How a nanobody's predicted interface with a Capnocytophaga DUF721 domain-containing protein responds to mutation

The surface this nanobody covers is mostly helical, with one loop glycine. Methionine, leucine and isoleucine side chains give it greasy patches, and lysines and acids sit among them. The target is the DUF721 domain-containing protein from Capnocytophaga, and the sequence shown may be only one domain of it. Both the structures and the outcomes below are computed; nothing has been measured at the bench.

Target sequence: MSSYNLRYNSETPLKDVILAIFKRYNLNYGIDKVRVKEAWVEVMGKTIVRYTVNVRLQGSRLYVTLNNASLREDLNYGKSKLVNMLNEHLQKEVVKDIIFL
Starting nanobody: QVQLQESGGGLVQAGGSLRLSCAASGGISSIRVLAWFRQAPGKAREFAAGIGWIFTVTDYEDSVKGRFTISRDNAKNTMYLQMNSLKPEDTAVYYCAAKVRGPLDVRLEEEDVDYWGKGTQVTVSS

Co-folded model of the target and the binder:
């Protein structure tokens, strides 16, 4: 009934809170991975999606593989605008940078 | 507010060429797609050609493909339509159109357009 019980009880609620935070973070990140791929399609439209081979979110960086070198160059020049357009569509700051491959 | 001004229309004989220009001003940083629409007498206004403002992606209506070439000069904030091998059925008022919101598709419907120019008449005589 001493410090063991109090310390044990205190550590148990804190551990549960930390685990809930980690679970919520992982679920939100998993949702963001799906949502960002959908946002790419909605924002870029059919014309650009036709040249898109793959879209993958890793951290806050969006990796986009394109099968057209000229389009890759053009999109890279405008990538800060694309970041803003994607995050506006998502209504959340998901993407901080885009890497075109 | 995006403002669009067409020029280069006129009368030309069948088989001839014209080059239309569309100068954009105002909120040009918001432009996503530029396009040409045309309206023949007694007909609805229809898409002819479109181009991405940041991206070098184009699309054309089938009846003009191979004869018309859309291009842009972002240093001059100007879009062009080079019309070759003109036919009497190309006679129409040609409108410059700008899209500033929504997806980046360059083939547009009339309802996708946010700003219109006043139009320039192209008349192709036989």
């Amino acid at each position: 009934m001493s410090s063991y019980n109090l310390r044990y009880n205190s550590e148990t609620p804190l551990k549960d809170v930390i685990l809930a935070i980690f679970k919520r973070y992982n679920l939100n990140y998993g949702i963001d991975k799906v949502r960002v791929k959908e946002a790419w399609v909605e924002v870029m439209g059919k014309t650009i999606v036709r040249y898109t081979v793959n879209v993958r979110l890793q951290g806050s960086r969006l990796y986009v593989t394109l099968n057209n070198a000229s389009l890759r160059e053009d999109l890279n020049y405008g990538k800060s605008k694309l970041v803003n357009m994607l995050n506006e569509h998502l209504q959340k700051e998901v993407v901080k940078d885009i890497i075109f491959l | 507010q995006v403002q669009l001004q067409e020029s280069g229309g006129g009368l030309v004989q069948a088989g001839g060429s014209l080059r239309l220009s569309c100068a954009a001003s105002g909120g040009i940083s918001s432009i996503r797609v530029l396009a040409w629409f045309r309206q023949a007498p007694g007909k609805a206004r229809e898409f002819a050609a479109g181009i991405g403002w940041i991206f070098t992606v184009t699309d054309y209506e089938d009846s003009v493909k191979g004869r018309f070439t859309i291009s842009r000069d972002n240093a001059k904030n100007t879009m062009y339509l080079q019309m070759n091998s003109l036919k009497p059925e190309d006679t129409a008022v040609y409108y410059c159109a700008a899209k500033v919101r929504g997806p980046l598709d360059v083939r547009l419907e009339e309802e996708d357009v946010d700003y219109w120019g006043k139009g320039t008449q192209v008349t192709v005589s036989s």

Residues are numbered sequentially along each chain shown, not by an antibody scheme. On the target, the contacts fall in two stretches, Glu42 to Ile48 and Leu71 to Glu88. In the starting model, the binder's CDR3 covers the first: Leu104 pairs backbone to backbone with Val43 and rests on Met44, Ile48 and Met85, while the Asp105 side chain hydrogen-bonds to the backbone of Lys46 and Thr47. CDR2 lies mainly over the second stretch, with Ile54 on Lys81 and Phe55 on Ile48, Asp74, Leu75 and Leu82. Arg32 in CDR1 touches Met85. Each variant below is compared with the reference, meaning the best design so far.

The first variant combines serine 29 to glutamate, arginine 32 to tryptophan and leucine 104 to valine. It is predicted to weaken binding, so the reference stays. The model cannot place the mutated complex reliably, so there are no new contacts to read. One plausible factor is that valine is smaller than leucine and would fill less of the space beside Met44, Ile48 and Met85, but the three mutations can't be separated.

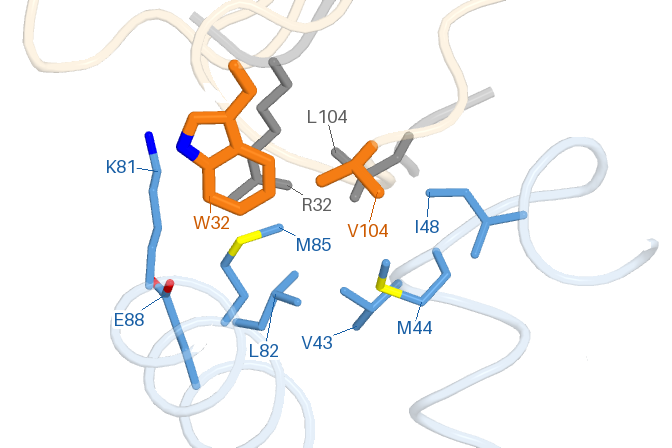
Leucine 104 to valine and arginine 32 to tryptophan, with the old side chains gray, the new ones orange and target residues including Val43, Met44, Ile48, Met85 and Glu88 blue. Here and below, any dashes link polar atoms that lie close in one sampled model; the text goes by what most predictions agree on, which may be fewer bonds.

Next come phenylalanine 55 to glycine in CDR2 and valine 106 to proline in CDR3. Together they are predicted to strengthen binding, and both carry forward into the new reference. Gly55 gives up most of the phenylalanine's contact, keeping only light touches on Leu71, Asp74 and Leu75. Pro106 now rests on Thr47, Ile54 gains Leu82 and Val57 gains Ile48. Perhaps the smaller glycine lets its neighbors sit closer, though neither mutation can be credited alone.

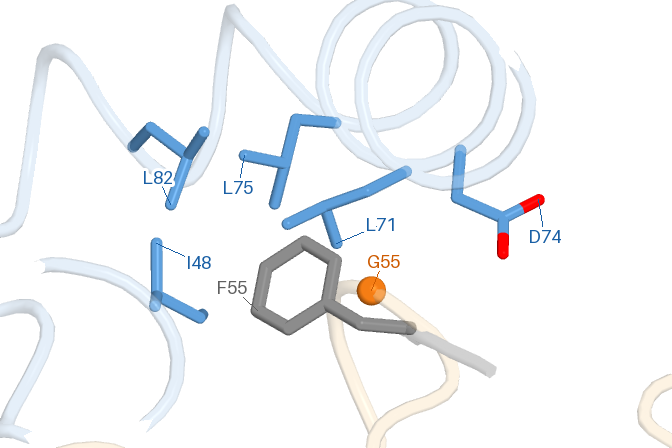
Phenylalanine 55 to glycine, near target residues Ile48, Leu71, Asp74, Leu75 and Leu82.

A CDR3 variant follows: glycine 102 to proline, leucine 104 to phenylalanine and aspartate 105 to glutamine. Predicted affinity falls sharply, and the reference is kept. In the reference, Gly102 only grazes Val43, while Asp105 hydrogen-bonds to Thr47 and to the backbone of Lys46 and Thr47. The variant has no trustworthy pose. Glutamine is neutral, so losing a negative charge beside Lys46 may contribute.

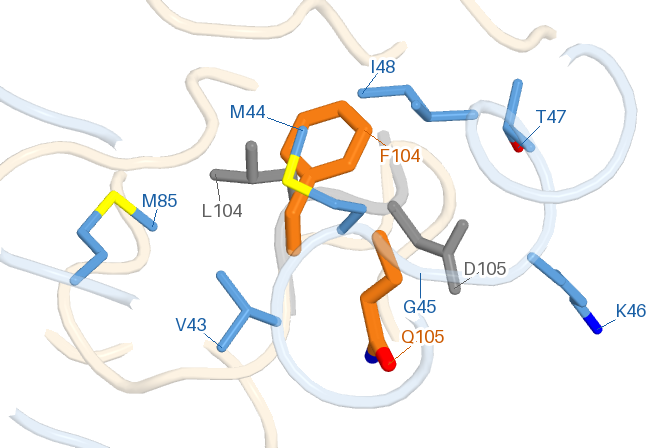
Leucine 104 to phenylalanine and aspartate 105 to glutamine, laid onto the earlier design's pose, near Val43, Met44, Lys46, Thr47 and Met85.

Another variant changes glycine 102 to tryptophan and nothing else. It scores far below the reference and is dropped. Glycine has no side chain to accommodate at this light contact with Val43, whereas tryptophan has the largest of all. Bulk is the likely problem, although the model again settles on no dependable arrangement.

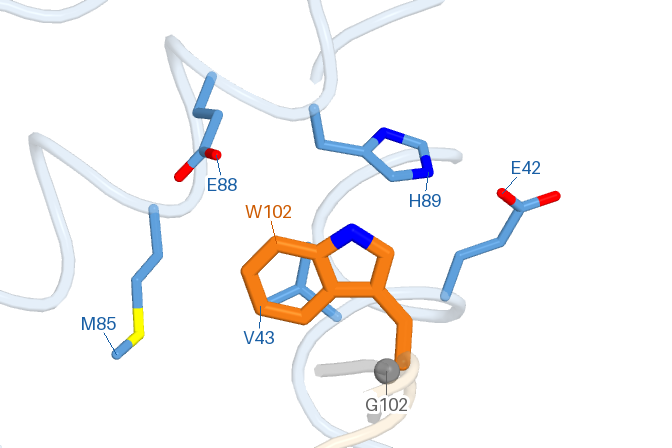
Glycine 102 to tryptophan, near target residues Glu42, Val43, Met85, Glu88 and His89.

The next variant carries arginine 32 to tryptophan, isoleucine 54 to serine and valine 57 to alanine. It is expected to hurt binding badly, and the reference holds. Three contacts are at stake: Arg32 pairs with the oppositely charged Glu88 and lies on Met85, Ile54 covers Lys81 and Leu82, and Val57 covers Thr47 and Ile48. Tryptophan cannot replace arginine's charge, and serine and alanine offer less greasy surface, which probably matters. The complex is not confidently modelled, and the shares can't be divided.

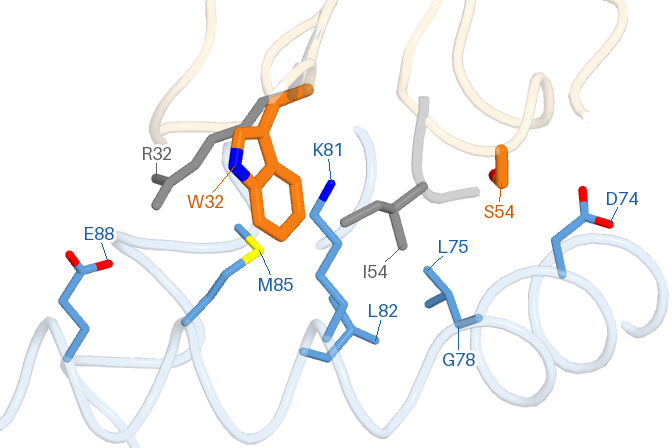
Isoleucine 54 to serine and arginine 32 to tryptophan, laid onto the earlier design's pose, near Leu75, Lys81, Leu82, Met85 and Glu88.

Threonine 56 to serine, aspartate 105 to glutamate and arginine 107 to lysine make up the following variant. The trio is predicted to boost binding and becomes part of the reference. Glu105 keeps the hydrogen bonds to Lys46 and Thr47, and Ile54 gains Leu75. Ser56, however, loses threonine's hydrogen bonds to Asp74, and residue 107 has no steady contact before or after. The contacts don't clearly explain the gain, and no single mutation can claim it.

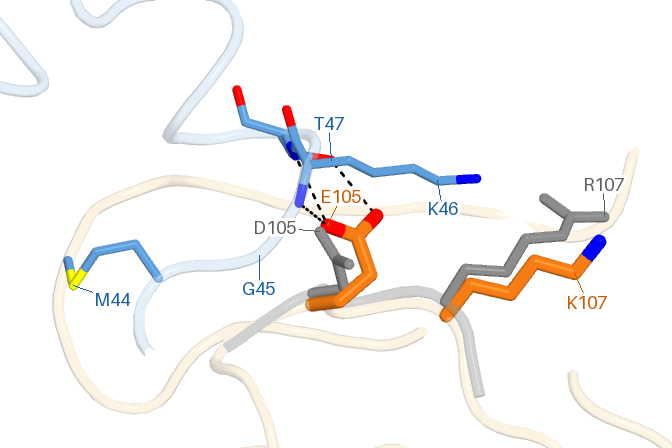
Aspartate 105 to glutamate and arginine 107 to lysine, near target residues Met44, Gly45, Lys46 and Thr47.

A single mutation comes next, leucine 104 to tyrosine. Predicted affinity drops steeply, so leucine remains. Tyr104 keeps the backbone pairing with Val43 and still reaches Met44 and Met85, but its contact with Ile48 disappears. The larger, more polar side chain seems a poor fit in this background.

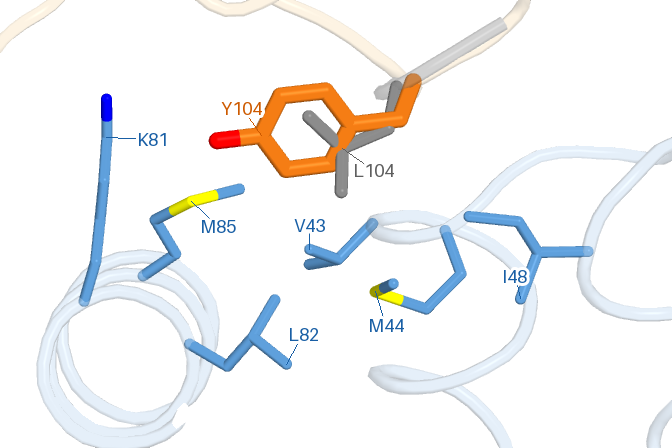
Leucine 104 to tyrosine, near target residues Val43, Met44, Ile48, Leu82 and Met85.

In CDR2, one variant changes tryptophan 53 to tyrosine, isoleucine 54 to aspartate and serine 56 to tyrosine. It is predicted to weaken binding by a wide margin, and none of the three is kept. Yet Tyr53 gains a hydrogen bond to the backbone of Gly78, and Tyr56 settles on Ser70, Leu71 and Asp74. Asp54 is the visible loss: it merely brushes Leu71, Asp74 and Leu75 where isoleucine sat firmly on Leu75, Lys81 and Leu82. A charged group is likely a bad trade for a greasy one there.

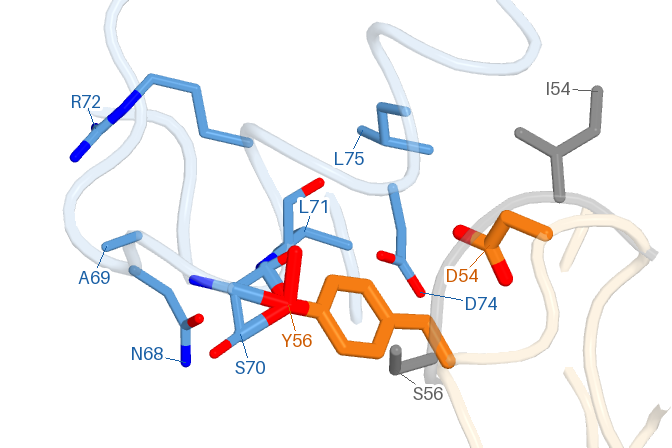
Isoleucine 54 to aspartate and serine 56 to tyrosine, near target residues Ser70, Leu71, Asp74 and Leu75.

Glutamate 111 to serine, in CDR3, is tested alone. It scores level with the reference, which is left unchanged. Neither side chain has a steady contact with the target, which fits the lack of effect.

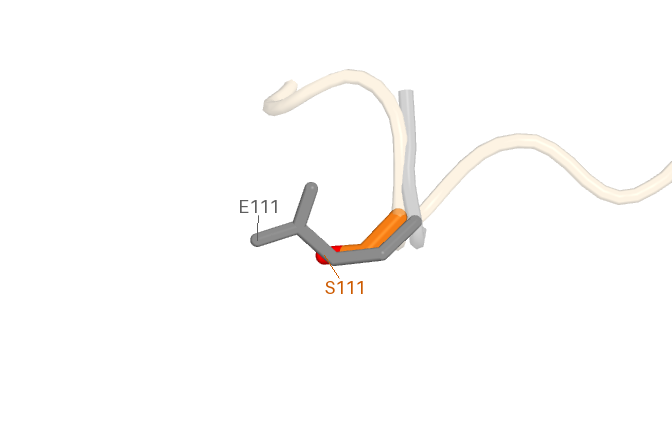
Glutamate 111 to serine, with no target residue close enough to be drawn.

Glycine 55 to phenylalanine and glutamate 105 to aspartate now go in together, each restoring a starting residue. The pair is expected to hurt badly, and glycine and glutamate stay. Phe55 regains Asp74, Leu75 and Leu82, and Asp105 keeps its hydrogen bonds. Elsewhere, Ile31 loses its backbone hydrogen bond to Lys81, Arg32 its salt bridge with Glu88, and Ile54 its hold on Leu75. The bulky phenylalanine may displace these neighbors, but the pair isn't separated.

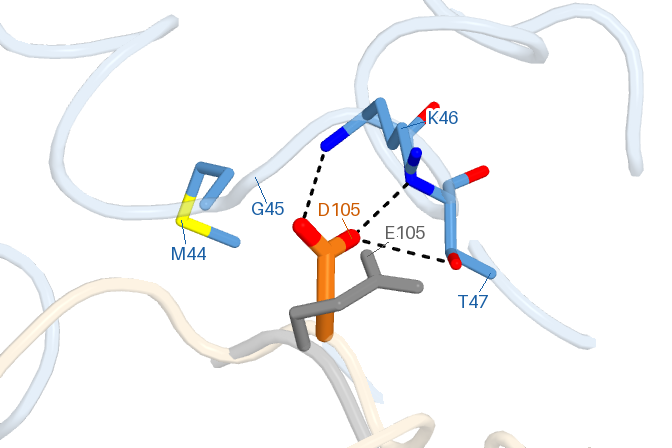
Glutamate 105 to aspartate, near target residues Met44, Gly45, Lys46 and Thr47.

Valine 57 to proline, in CDR2, is another single mutation. It is predicted to strengthen binding, and proline enters the reference. Residue 57 touches Thr47 and Ile48 just as before. Around it, Trp53 gains Leu82, while Ile54 picks up Asp74 and gives up Lys81 and Leu82. These mixed shifts don't explain the improvement.

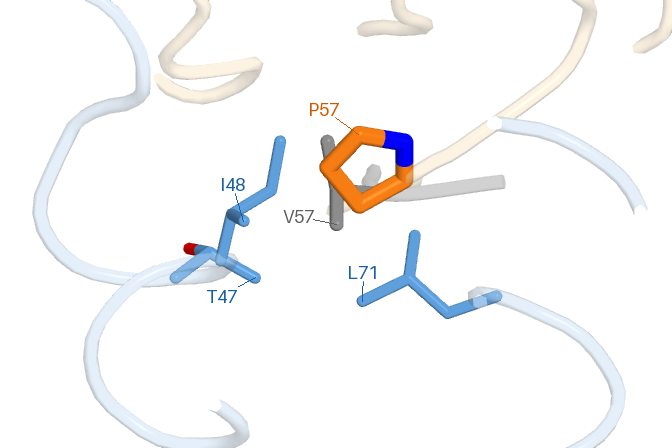
Valine 57 to proline, near target residues Thr47, Ile48 and Leu71.

A further variant pairs tryptophan 53 to methionine with glutamate 105 to tyrosine. Predicted affinity falls far below the reference, which survives intact. Trp53 had been covering Gly78, Lys81, Leu82 and Met85, and Glu105 had been bonded to Lys46 and Thr47. No reliable pose shows what replaces them. Tyrosine lacks glutamate's negative charge, a plausible cost beside Lys46.

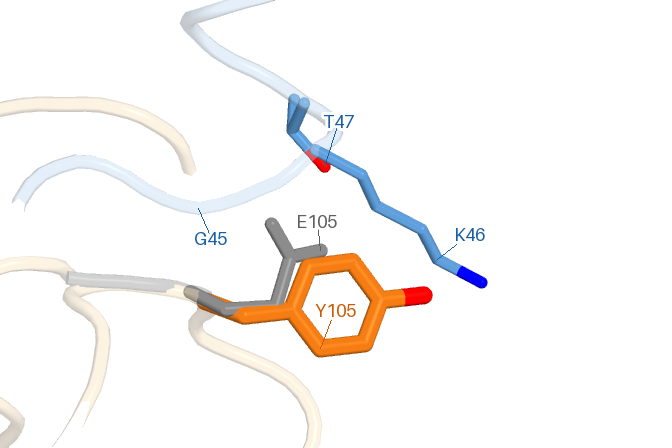
Glutamate 105 to tyrosine, near target residues Gly45, Lys46 and Thr47.

Leucine 104 to tyrosine is then tried again, now with Pro57 in place. This time it is predicted to boost binding, and Tyr104 joins the reference. It keeps the Val43 pairing, Met44 and Ile48, and adds Met85, while Trp53 loses Leu82 and Ile54 loses Asp74. In the earlier attempt the Ile48 contact was lost; here it remains, which may be why the larger aromatic ring is now tolerated. The same mutation can evidently depend on its background.

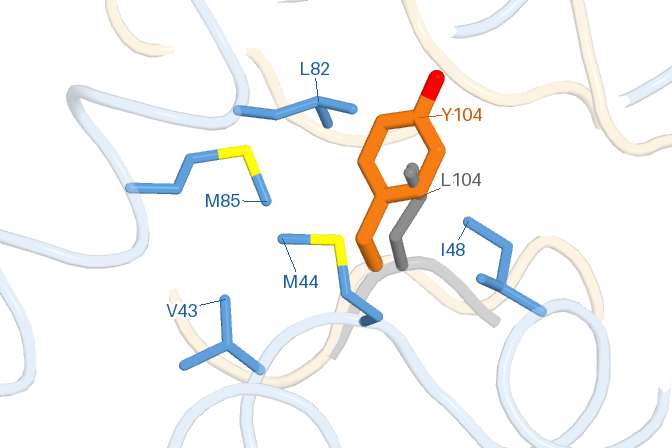
Leucine 104 to tyrosine, near target residues Val43, Met44, Ile48, Leu82 and Met85.

Isoleucine 54 to lysine is examined by itself. It is predicted to diminish binding greatly, so isoleucine stays. Isoleucine rests on Leu75, Gly78 and Lys81; lysine shifts to Tyr77 and Gly78. Swapping a greasy side chain for a charged one probably costs the contact with Leu75.

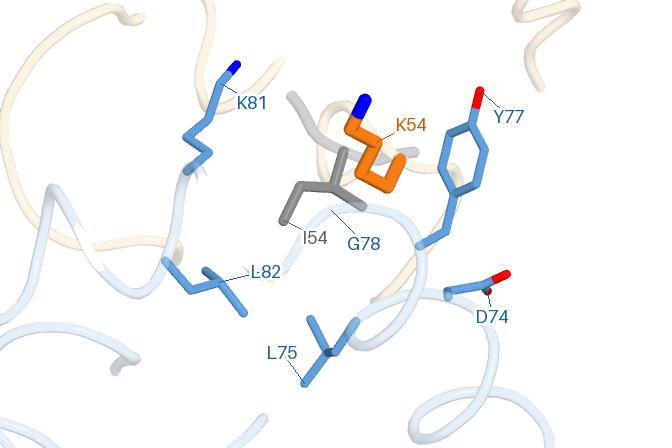
Isoleucine 54 to lysine, near target residues Leu75, Tyr77, Gly78 and Lys81.

Serine 56 to arginine and tyrosine 104 to valine form the next variant. It scores far below the reference, and both are discarded. Arg56 actually gains a salt bridge with Asp74 and a hydrogen bond to Ser70. Val104 keeps only the backbone pairing with Val43, losing Met44, Ile48 and Met85. Valine's small size likely explains that loss, and the new charge pairing evidently doesn't make up the total.

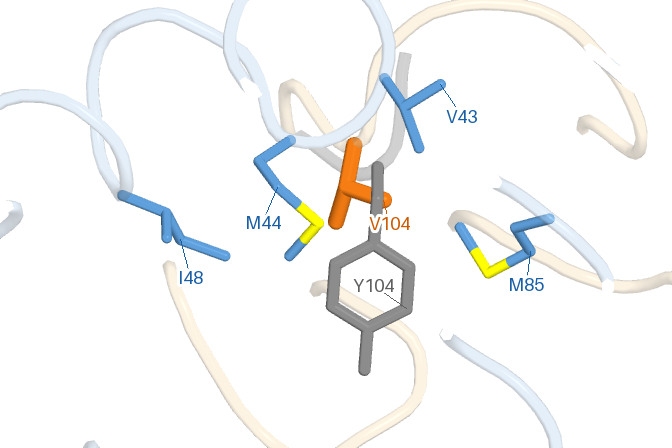
Tyrosine 104 to valine, near target residues Val43, Met44, Ile48 and Met85.

Tyrosine 104 to phenylalanine is paired with glutamate 105 to asparagine. The pair is expected to hurt severely, and the reference stands. Phenylalanine keeps the ring but not the polar hydroxyl; asparagine is shorter than glutamate and uncharged. Either change could matter, and with no confident pose the model doesn't say which.

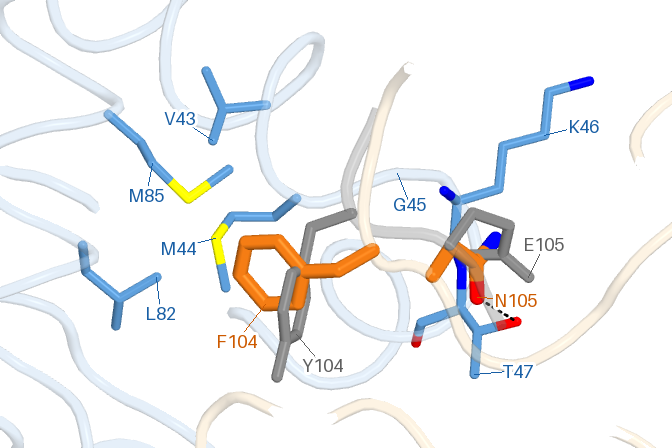
Tyrosine 104 to phenylalanine and glutamate 105 to asparagine, near target residues Val43, Met44, Lys46, Thr47 and Met85.

One more variant joins serine 30 to alanine, glutamate 105 to aspartate and proline 106 to leucine. Predicted affinity falls heavily, and all three are rejected. Residue 30 still only grazes Lys81, and Leu106 rests on Thr47. Asp105, though, keeps just Gly45 and loses every hydrogen bond to Lys46 and Thr47, perhaps because its side chain is shorter. Ser56 also lets go of Asp74.

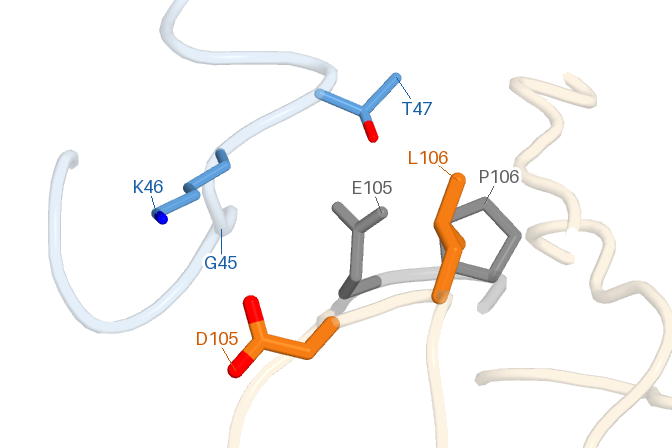
Glutamate 105 to aspartate and proline 106 to leucine, near target residues Gly45, Lys46 and Thr47.

The best design overall is therefore the one with Tyr104 added after Pro57. It also carries Gly55, Ser56, Glu105, Pro106 and Lys107, and its predicted affinity is far above the start's.

Best design: QVQLQESGGGLVQAGGSLRLSCAASGGISSIRVLAWFRQAPGKAREFAAGIGWIGSPTDYEDSVKGRFTISRDNAKNTMYLQMNSLKPEDTAVYYCAAKVRGPYEPKLEEEDVDYWGKGTQVTVSS

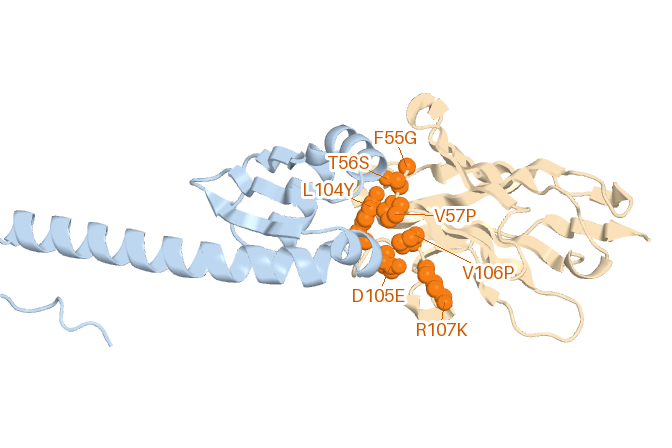
The whole final complex, with the target pale blue, the binder pale orange and the side chains that differ from the start shown as orange spheres.

What does this target want from a binder? The predictions favor a greasy side chain at 54, against Leu75, Gly78 and Lys81: lysine fails there alone, and serine and aspartate fail in combinations. At 104 they favor a side chain that fills the space by Met44, Ile48 and Met85. Tyrosine does so only once Pro57 is present, and variants with valine or phenylalanine lose. At 105, glutamate looks best for bonding to Lys46 and Thr47, since every variant replacing it scores far lower, though always alongside other mutations. Arg32 suits Met85 and Glu88, and Trp53 suits the Lys81 region; variants replacing either do worse, again only in combinations. Proline at 57 is favored on its own evidence. Small residues at 55 and 56 and proline at 106 appear in the best design, but their separate shares are unknown. Avoid bulk at 102, where tryptophan alone is costly, and don't expect much from 111, which sits away from the target. Above all, a new contact is no guarantee: several variants gain one and are still predicted to bind far more weakly.